Successive substitutions in a minibinder against the ribosome maturation factor RimM

The target is the ribosome maturation factor RimM from Erysipelothrix sp., possibly a single domain of it, and the binder is a minibinder of 83 residues.

Target sequence: MTRLKIGTITKTIGLQGVCRVYSNTDFLEERFKKGNHLYLEDGTRLIVEKATFKGIMVHVKFKEINSIEEAEKYRDIDLYVSEDDLHTLKEDEYYFYELKGCAVFENDQKIGIVTEVIESPAQTLLRIENEDQSFLLPFVKAFVMDVDIEGQRINVKLIEGFL

Starting binder sequence: DDDDILLFAFKDSNGQLLEVFVDPNGNLIIRKGDSNISAKEAKQLGLWPVVRFALLRGKESDDEAVRKRSKSALKQFKKALNQ

Predicted structure:
């Protein structure tokens, strides 16, 4: 079963097993809605009982976790959703190995090569490097105009002029 | 600080946690592991697009506190990078 990483448990809150989770998704309330199923990498299912939000920080109570001792076992553990539970369908998905090594262009000027693909919770980052610079670019349509896997080329639009 | 709002977080390839917060006064906080780093240091580490993305997304948040803090922090970040 293919699953998408959507968050990471970073801390336990209080004595009743509330977990602090971070997730970079734009759909926090929908992903952490009461009754939703989240999964560990090994397939263990956790059911959301209640969630509150502060930025991308979520305090979530899972039905299966009822004490601080239980919750501490999950510190630094990643959370996943099933493909069947996805809020939206993604049409232009790529395997990470296909992105690594692509030349990155802005306005027909090569600005670097993708040297690393970092899978953060709900947000892929590309490390782009040239002789002088190394930087991380969120792999989102706001910055990535198109991807040509066969040509090993990614066209981007950075808003550096604004900075 | 318990009143800080987390806008973005990821672990780098070495397992080190990178976090972008905005505090109650609208100050940008960039945390790398156990230490805060400056906007200039974040730029030197190539983190500026991630920080900018987080702040721009926060500026459009439905949460008023997130919006206000993100707007202030974005101005602060732009100023720091122009030095």
């Amino acid at each position: 079963m293919t699953r998408l990483k959507i968050g990471t448990i970073t801390k336990t809150i209080g004595l009743q097993g509330v977990c602090r989770v971070y997730s970079n998704t734009d759909f926090l309330e929908e992903r952490f809605k009461k009754g939703n199923h989240l999964y560990l990498e090994d397939g263990t299912r956790l059911i959301v009982e209640k969630a509150t939000f502060k930025g991308i920080m979520v305090h979530v109570k899972f039905k299966e976790i009822n004490s601080i001792e239980e919750a501490e076992k999950y510190r630094d553990i990643d959370l996943y959703v099933s493909e069947d539970d996805l809020h939206t369908l993604k049409e232009d998905e790529y395997y990470f190995y296909e992105l690594k090594g692509c030349a990155v262009f802005e306005n027909d000027q090569k600005i670097g090569i993708v040297t690393e693909v970092i899978e953060s919770p709900a947000q892929t980052l590309l490390r782009i490097e040239n002789e002088d610079q190394s930087f991380l670019l969120p792999f989102v349509k706001a910055f990535v105009m198109d991807v040509d896997i066969e040509g090993q080329r990614i066209n981007v639009k950075l808003i550096e002029g604004f900075l | 600080d318990d009143d800080d709002i987390l806008l973005f977080a990821f672990k780098d390839s070495n397992g080190q946690l990178l976090e972008v917060f905005v505090d109650p006064n609208g100050n940008l906080i960039i945390r790398k592991g156990d230490s805060n780093i400056s906007a200039k240091e974040a730029k030197q580490l190539g983190l500026w697009p991630v920080v900018r993305f987080a702040l721009l997304r926060g500026k459009e948040s439905d949460d008023e506190a997130v919006r206000k803090r993100s707007k202030s922090a974005l101005k602060q970040f732009k100023k720091a990078l122009n030095q």

Every structure and every outcome described here is computed, not measured, so all statements about binding are predictions.

The first candidate is L45Y + L47Q + R57E, made in the starting design, which serves as the parent sequence. L45, in helix 1 of the binder, lies at the edge of contact with target R127 and S134, and L47, in helix 2, only grazes L136. R57, also in helix 2, forms a salt bridge with D26 and a side-chain hydrogen bond to the backbone of N24. The predicted call is that the triple substitution strongly reduces binding, and the parent sequence stands. The model does not place this variant reliably, so no new contacts can be read. A glutamate at 57 would face D26 with like charge, which may contribute, but the three changes cannot be separated.

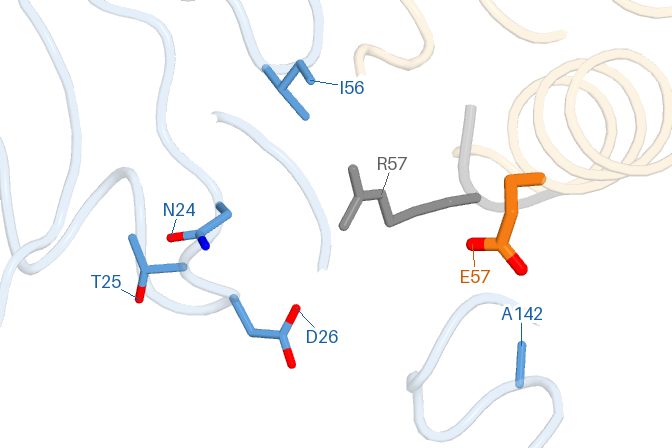
Close-up of R57E, with the old side chain in gray, the new one in orange and target residues, including N24 and D26, in blue. The close-ups each come from a single predicted structure, whose polar contacts are dashed; the description keeps to bonds found in a majority of the models.

The next candidate is F10E + R52L. F10, on strand 1, sits against target I118, L125 and L136, while R52, in helix 2, lies along I159, F162 and L163. The pair is likely a poorer binder than the parent sequence, which is retained. Its placement is too uncertain for contacts to be assigned. A plausible reason is that E10 would bring a charge to a greasy patch, although R52L may share the blame.

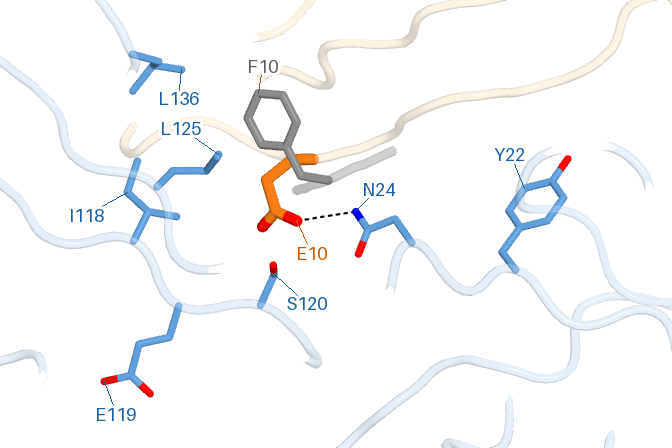
Close-up of F10E, with target residues I118, L125 and L136 among those drawn.

G46Y + R52S changes the loop before helix 2 and the helix itself. G46 pairs with target L136 through a backbone-to-backbone hydrogen bond, and R52 again covers I159, F162 and L163. Probably, these substitutions leave the binder holding the target much less tightly, and the parent sequence is kept. The variant's position on the target is unresolved. Tyrosine is far bulkier than glycine and may not fit where the loop runs close to L136, but the loss of R52 is an equally open explanation.

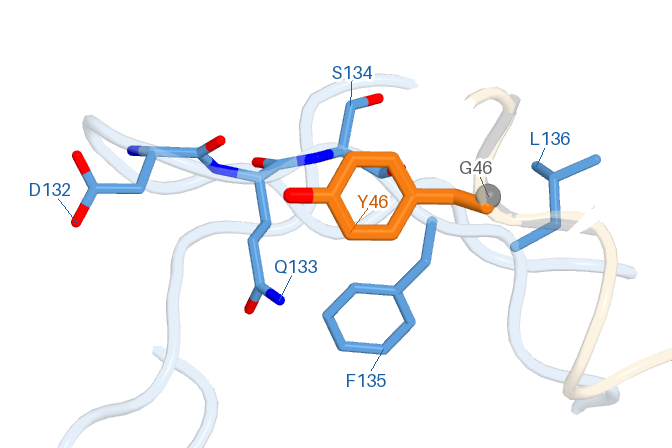
Close-up of G46Y, the variant laid onto the earlier design's pose, with target residues S134, F135 and L136 among those drawn.

In L7P + K11M + L47M, two substitutions fall on strand 1 and one on helix 2. L7 has only marginal contact with target N24 and I56, K11 forms a salt bridge with D76, and L47 brushes L136. Taken together, the changes may well make the variant bind the target far less tightly than the parent sequence, which remains in place. No dependable contacts emerge. Methionine cannot replace the charge that K11 offers D76, which could matter here, but L7P and L47M are not excluded.

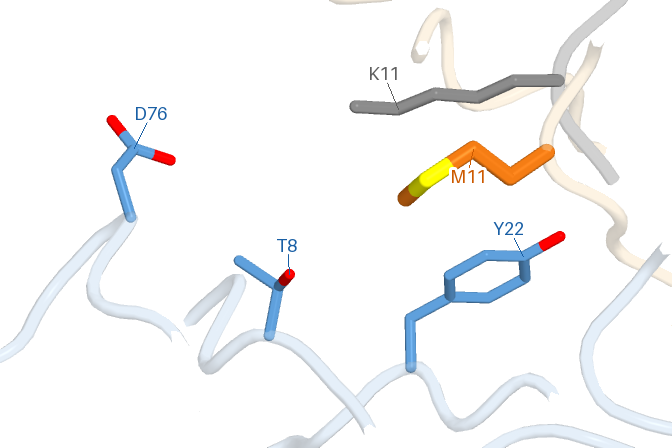
Close-up of K11M, with target residues T8, Y22 and D76 drawn.

W48I + L81M alters helix 2 and helix 3. W48 rests on target L163, and L81 makes slight contact with the same residue. Relative to the parent sequence, this candidate is predicted to bind far better, and it becomes the new parent sequence. I48 now sits against F162, as does P49, while the R52 side chain hydrogen-bonds to the backbone of E160 and the backbone of L45 to R127. V50 gives up P138, and M81 settles on no target residue. The smaller isoleucine may let the helix fit closer to F162, though L81M is not excluded as a contributor.

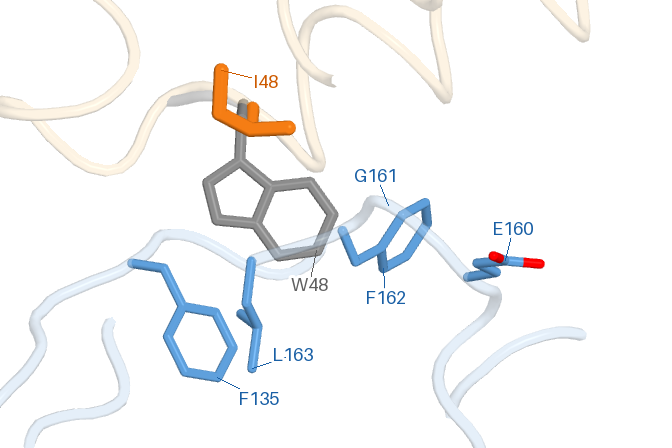
Close-up of W48I, with target residues E160, G161, F162 and L163 among those drawn.

Q16E + R52Y + R57E follows. Q16, on strand 2, has no lasting contact with the target. R52 touches G161 and F162 besides its hydrogen bond to E160, and R57 still holds D26 and the backbone of N24. The binder with these substitutions should bind the target about as avidly as the parent sequence, which is not replaced. Y52 lies on I159 and F162, E57 and E16 find no partner on the target, and binder D2 gains a salt bridge with target K11. Such gains may offset the lost R57 salt bridge, which therefore looks dispensable in this setting.

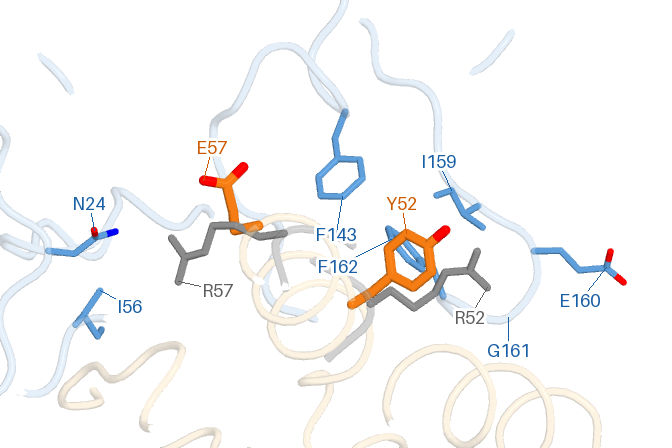
Close-up of R52Y and R57E, with target residues N24, I159, E160 and F162 among those drawn.

A9E + I48V + P49A + L56R spans strand 1 and helix 2. A9 touches target Y22 and hydrogen-bonds through its backbone to N24; I48 covers F162; P49 spans F135, L136, L137 and F162; L56 barely reaches I159. The predicted call is a large reduction in binding, so the parent sequence stays. V48 keeps F162, A49 retains only F162, and E9 hydrogen-bonds to Y22 while losing N24. The smaller side chain at 49 probably covers less of the greasy surface, though four changes are entangled.

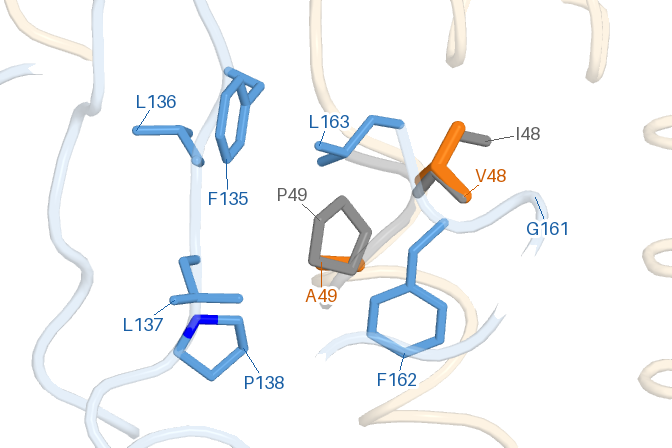
Close-up of P49A and I48V, with target residues F135, L136, L137 and F162 among those drawn.

F8L + L45I alters strand 1 and helix 1. F8 packs against target N24, Q123 and L125, and L45 contributes its backbone hydrogen bond to R127. This is likely a much poorer binder than the parent sequence, which is kept. The variant cannot be positioned with confidence. Leucine lacks the aromatic ring of phenylalanine and may fill this site less well, but L45I could also be responsible.

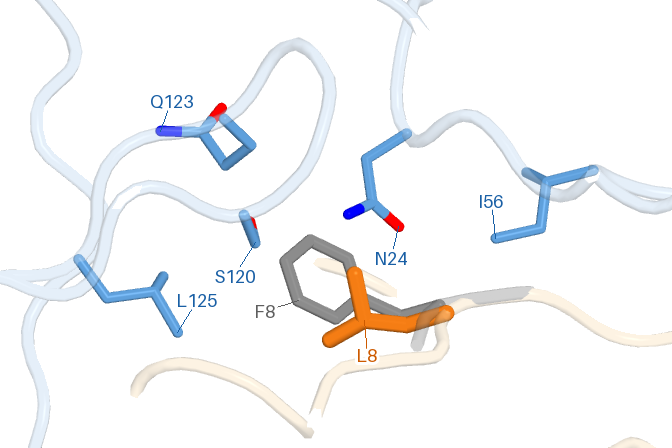
Close-up of F8L, the variant laid onto the earlier design's pose, with target residues N24, Q123 and L125 among those drawn.

L7D + F10V + G46F returns to three earlier positions. L7 only skims target I56, F10 fills the space beside I118, L125 and L136, and G46 keeps its backbone pairing with L136. Probably, the substitutions leave the binder holding the target far less tightly, and the parent sequence is unchanged. No trustworthy arrangement is predicted. Valine is much smaller than phenylalanine and may leave the site of F10 underfilled, but the other two changes may be as important.

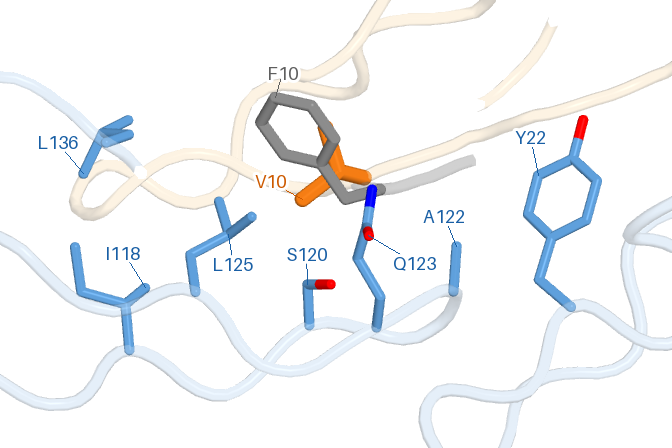
Close-up of F10V, with target residues I118, L125 and L136 among those drawn.

A9K + I29V + R31K + R52Y combines one helix 2 change with three on the strands. A9 contacts target Y22 and N24, I29 and R31 on strand 3 lie away from the target, and R52 holds E160, G161 and F162. The combined variant may well bind the target more tightly than the parent sequence, and it takes over that role. The binder sits somewhat differently on the target: Y52 reaches F143, I159 and F162, and M81 gains G161 and F162, while K9 only grazes S120 and the contacts with K54 disappear. An aromatic ring at 52 plausibly suits this greasy surface, but the gain belongs to the set.

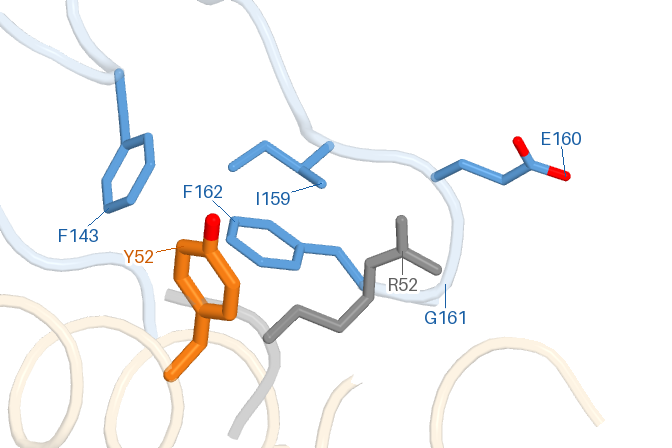
Close-up of R52Y, with target residues F143, I159, E160, G161 and F162 drawn.

K9N + Y52W revisits two of those positions. K9 has only light contact with target S120, and Y52 lies across F143, I159 and F162. Relative to the parent sequence, this candidate is predicted to bind less well, and it is set aside. W52 keeps I159 and F162 but loses F143, N9 still makes only light contact, and M81 loses G161 and F162. The larger tryptophan may fit less neatly, although K9N is not ruled out.

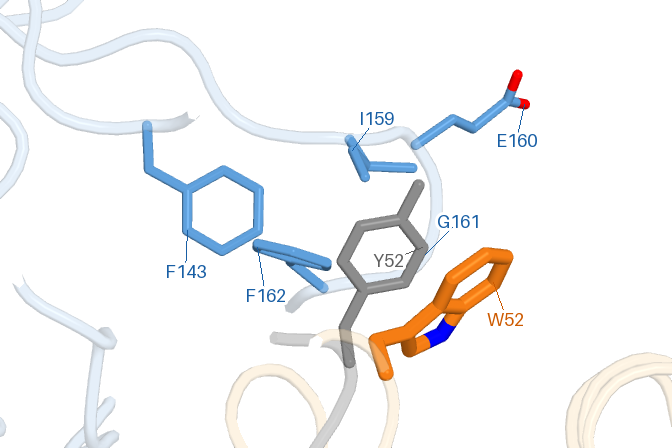
Close-up of Y52W, with target residues F143, I159, E160, G161 and F162 drawn.

K43M + L45M + F53A affects helix 1 and helix 2. K43 scarcely meets target L163, L45 lies at the margin of R127 and S134, and F53 is set against P138, V140 and F143. The binder with these substitutions should bind the target far less avidly than the parent sequence, which is retained. Its contacts remain undefined. Alanine removes the whole aromatic ring at 53, a likely but unisolated cause.

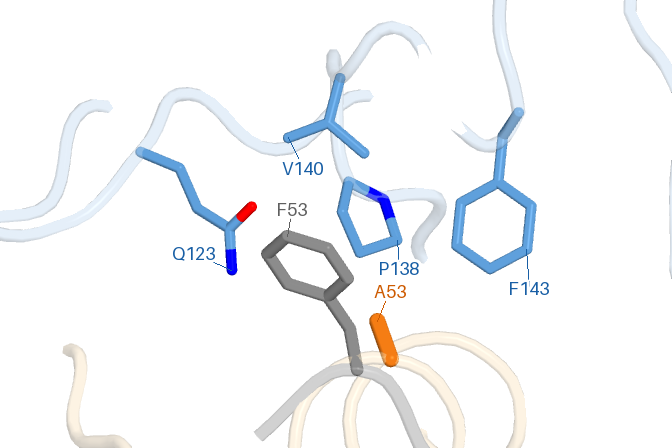
Close-up of F53A, with target residues Q123, P138, V140 and F143 drawn.

A39L + L56E + F77L alters helices 1, 2 and 3, respectively. None of the old residues holds a steady contact with the target. The predicted call is that the set enhances binding, and it is carried forward as the parent sequence. The new residues do not touch the target steadily either, so the contacts do not explain the gain.

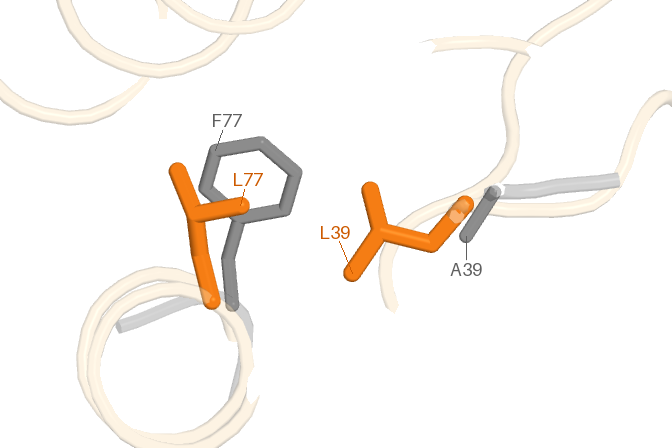
Close-up of A39L and F77L, with no target residue close enough to be drawn.

F10M + I48V + V50S returns to the greasy face. F10 covers target I118, L125 and L136, I48 meets F162, and V50 sits on L125, L136 and P138. This is likely a far poorer binder than the parent sequence, which stands. M10 loses I118, V48 keeps F162, and S50 exchanges its packing for a side-chain hydrogen bond to the backbone of L136. A small polar serine probably suits this greasy site poorly, but F10M may also contribute.

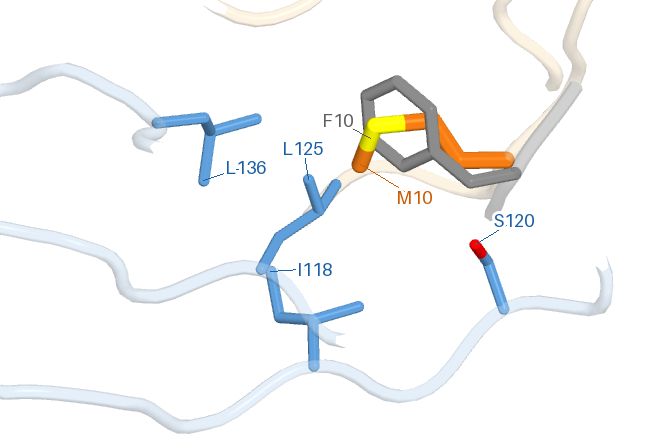
Close-up of F10M, with target residues I118, S120, L125 and L136 drawn.

G46D + L47F + P49I changes the loop and the start of helix 2. G46 retains its backbone bond to target L136, L47 just reaches the same residue, and P49 covers L136, L137 and F162. Probably, the candidate is left binding the target much less tightly, and the parent sequence is kept. D46 preserves the backbone bond and touches S134 and F135, but the binder moves on the target and I49 meets F135, F143 and L163 instead. Isoleucine's different shape may disturb the fit at 49, though the three effects are inseparable.

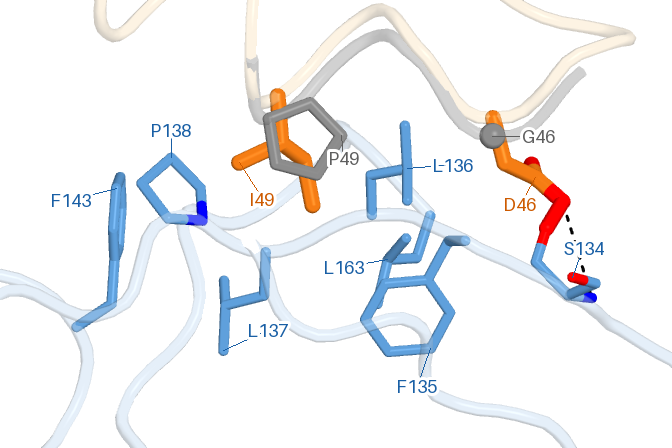
Close-up of P49I and G46D, with target residues S134, F135, L136 and L163 among those drawn.

V50A + M81I pairs helix 2 with helix 3. V50 rests on target L125, L136 and P138, and M81 on G161 and F162. Together, the substitutions may well make the variant bind the target less tightly than the parent sequence, which is not displaced. A50 keeps only L125, and I81 keeps only G161. The smaller alanine likely buries less greasy surface, while M81I may add to the loss.

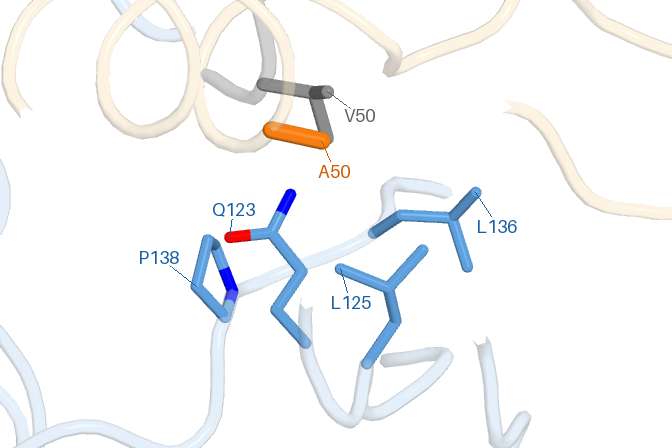
Close-up of V50A, with target residues Q123, L125, L136 and P138 drawn.

The best design overall is therefore the parent sequence that carries W48I + L81M, A9K + I29V + R31K + R52Y and A39L + L56E + F77L together, and it is predicted to bind far better than the starting design.

Final binder sequence: DDDDILLFKFKDSNGQLLEVFVDPNGNLVIKKGDSNISLKEAKQLGLIPVVYFALERGKESDDEAVRKRSKSALKQLKKAMNQ

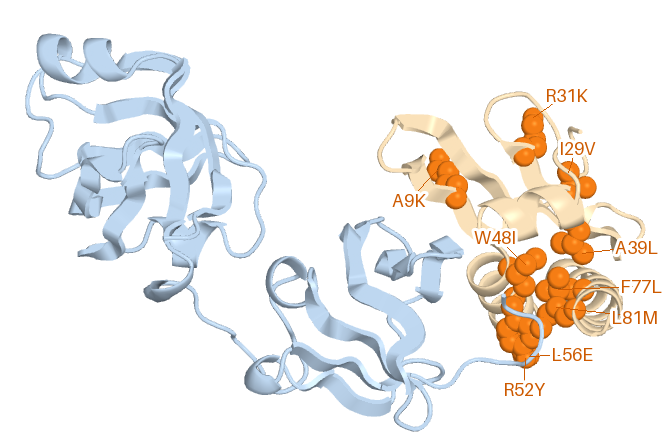
The whole final complex, with the target in pale blue, the binder in pale orange and the side chains that differ from the start as orange spheres.

The predictions favor a binder that presents a largely greasy surface to this target. On strand 1, F8 and F10 cover the region around I118, Q123, L125 and L136, and phenylalanine is favored at both; the smaller or charged replacements all appear in weakened combinations. In the loop, G46 pairs with the backbone of L136, and glycine seems safest, since tyrosine, phenylalanine and aspartate all accompany large predicted losses. In helix 2, I48, P49, V50 and F53 supply greasy contacts to L136, P138, F143, F162 and their neighbors. Shrinking V50 or making it polar is best avoided, as is replacing P49 or trimming F53. Tyrosine at 52 looks suitable beside F143, I159 and F162, with tryptophan less favored, and M81 adds cover over G161 and F162. The R57 salt bridge with D26 appears expendable once W48I + L81M is present. These lessons remain tentative, because every candidate combines several substitutions and none isolates a single one.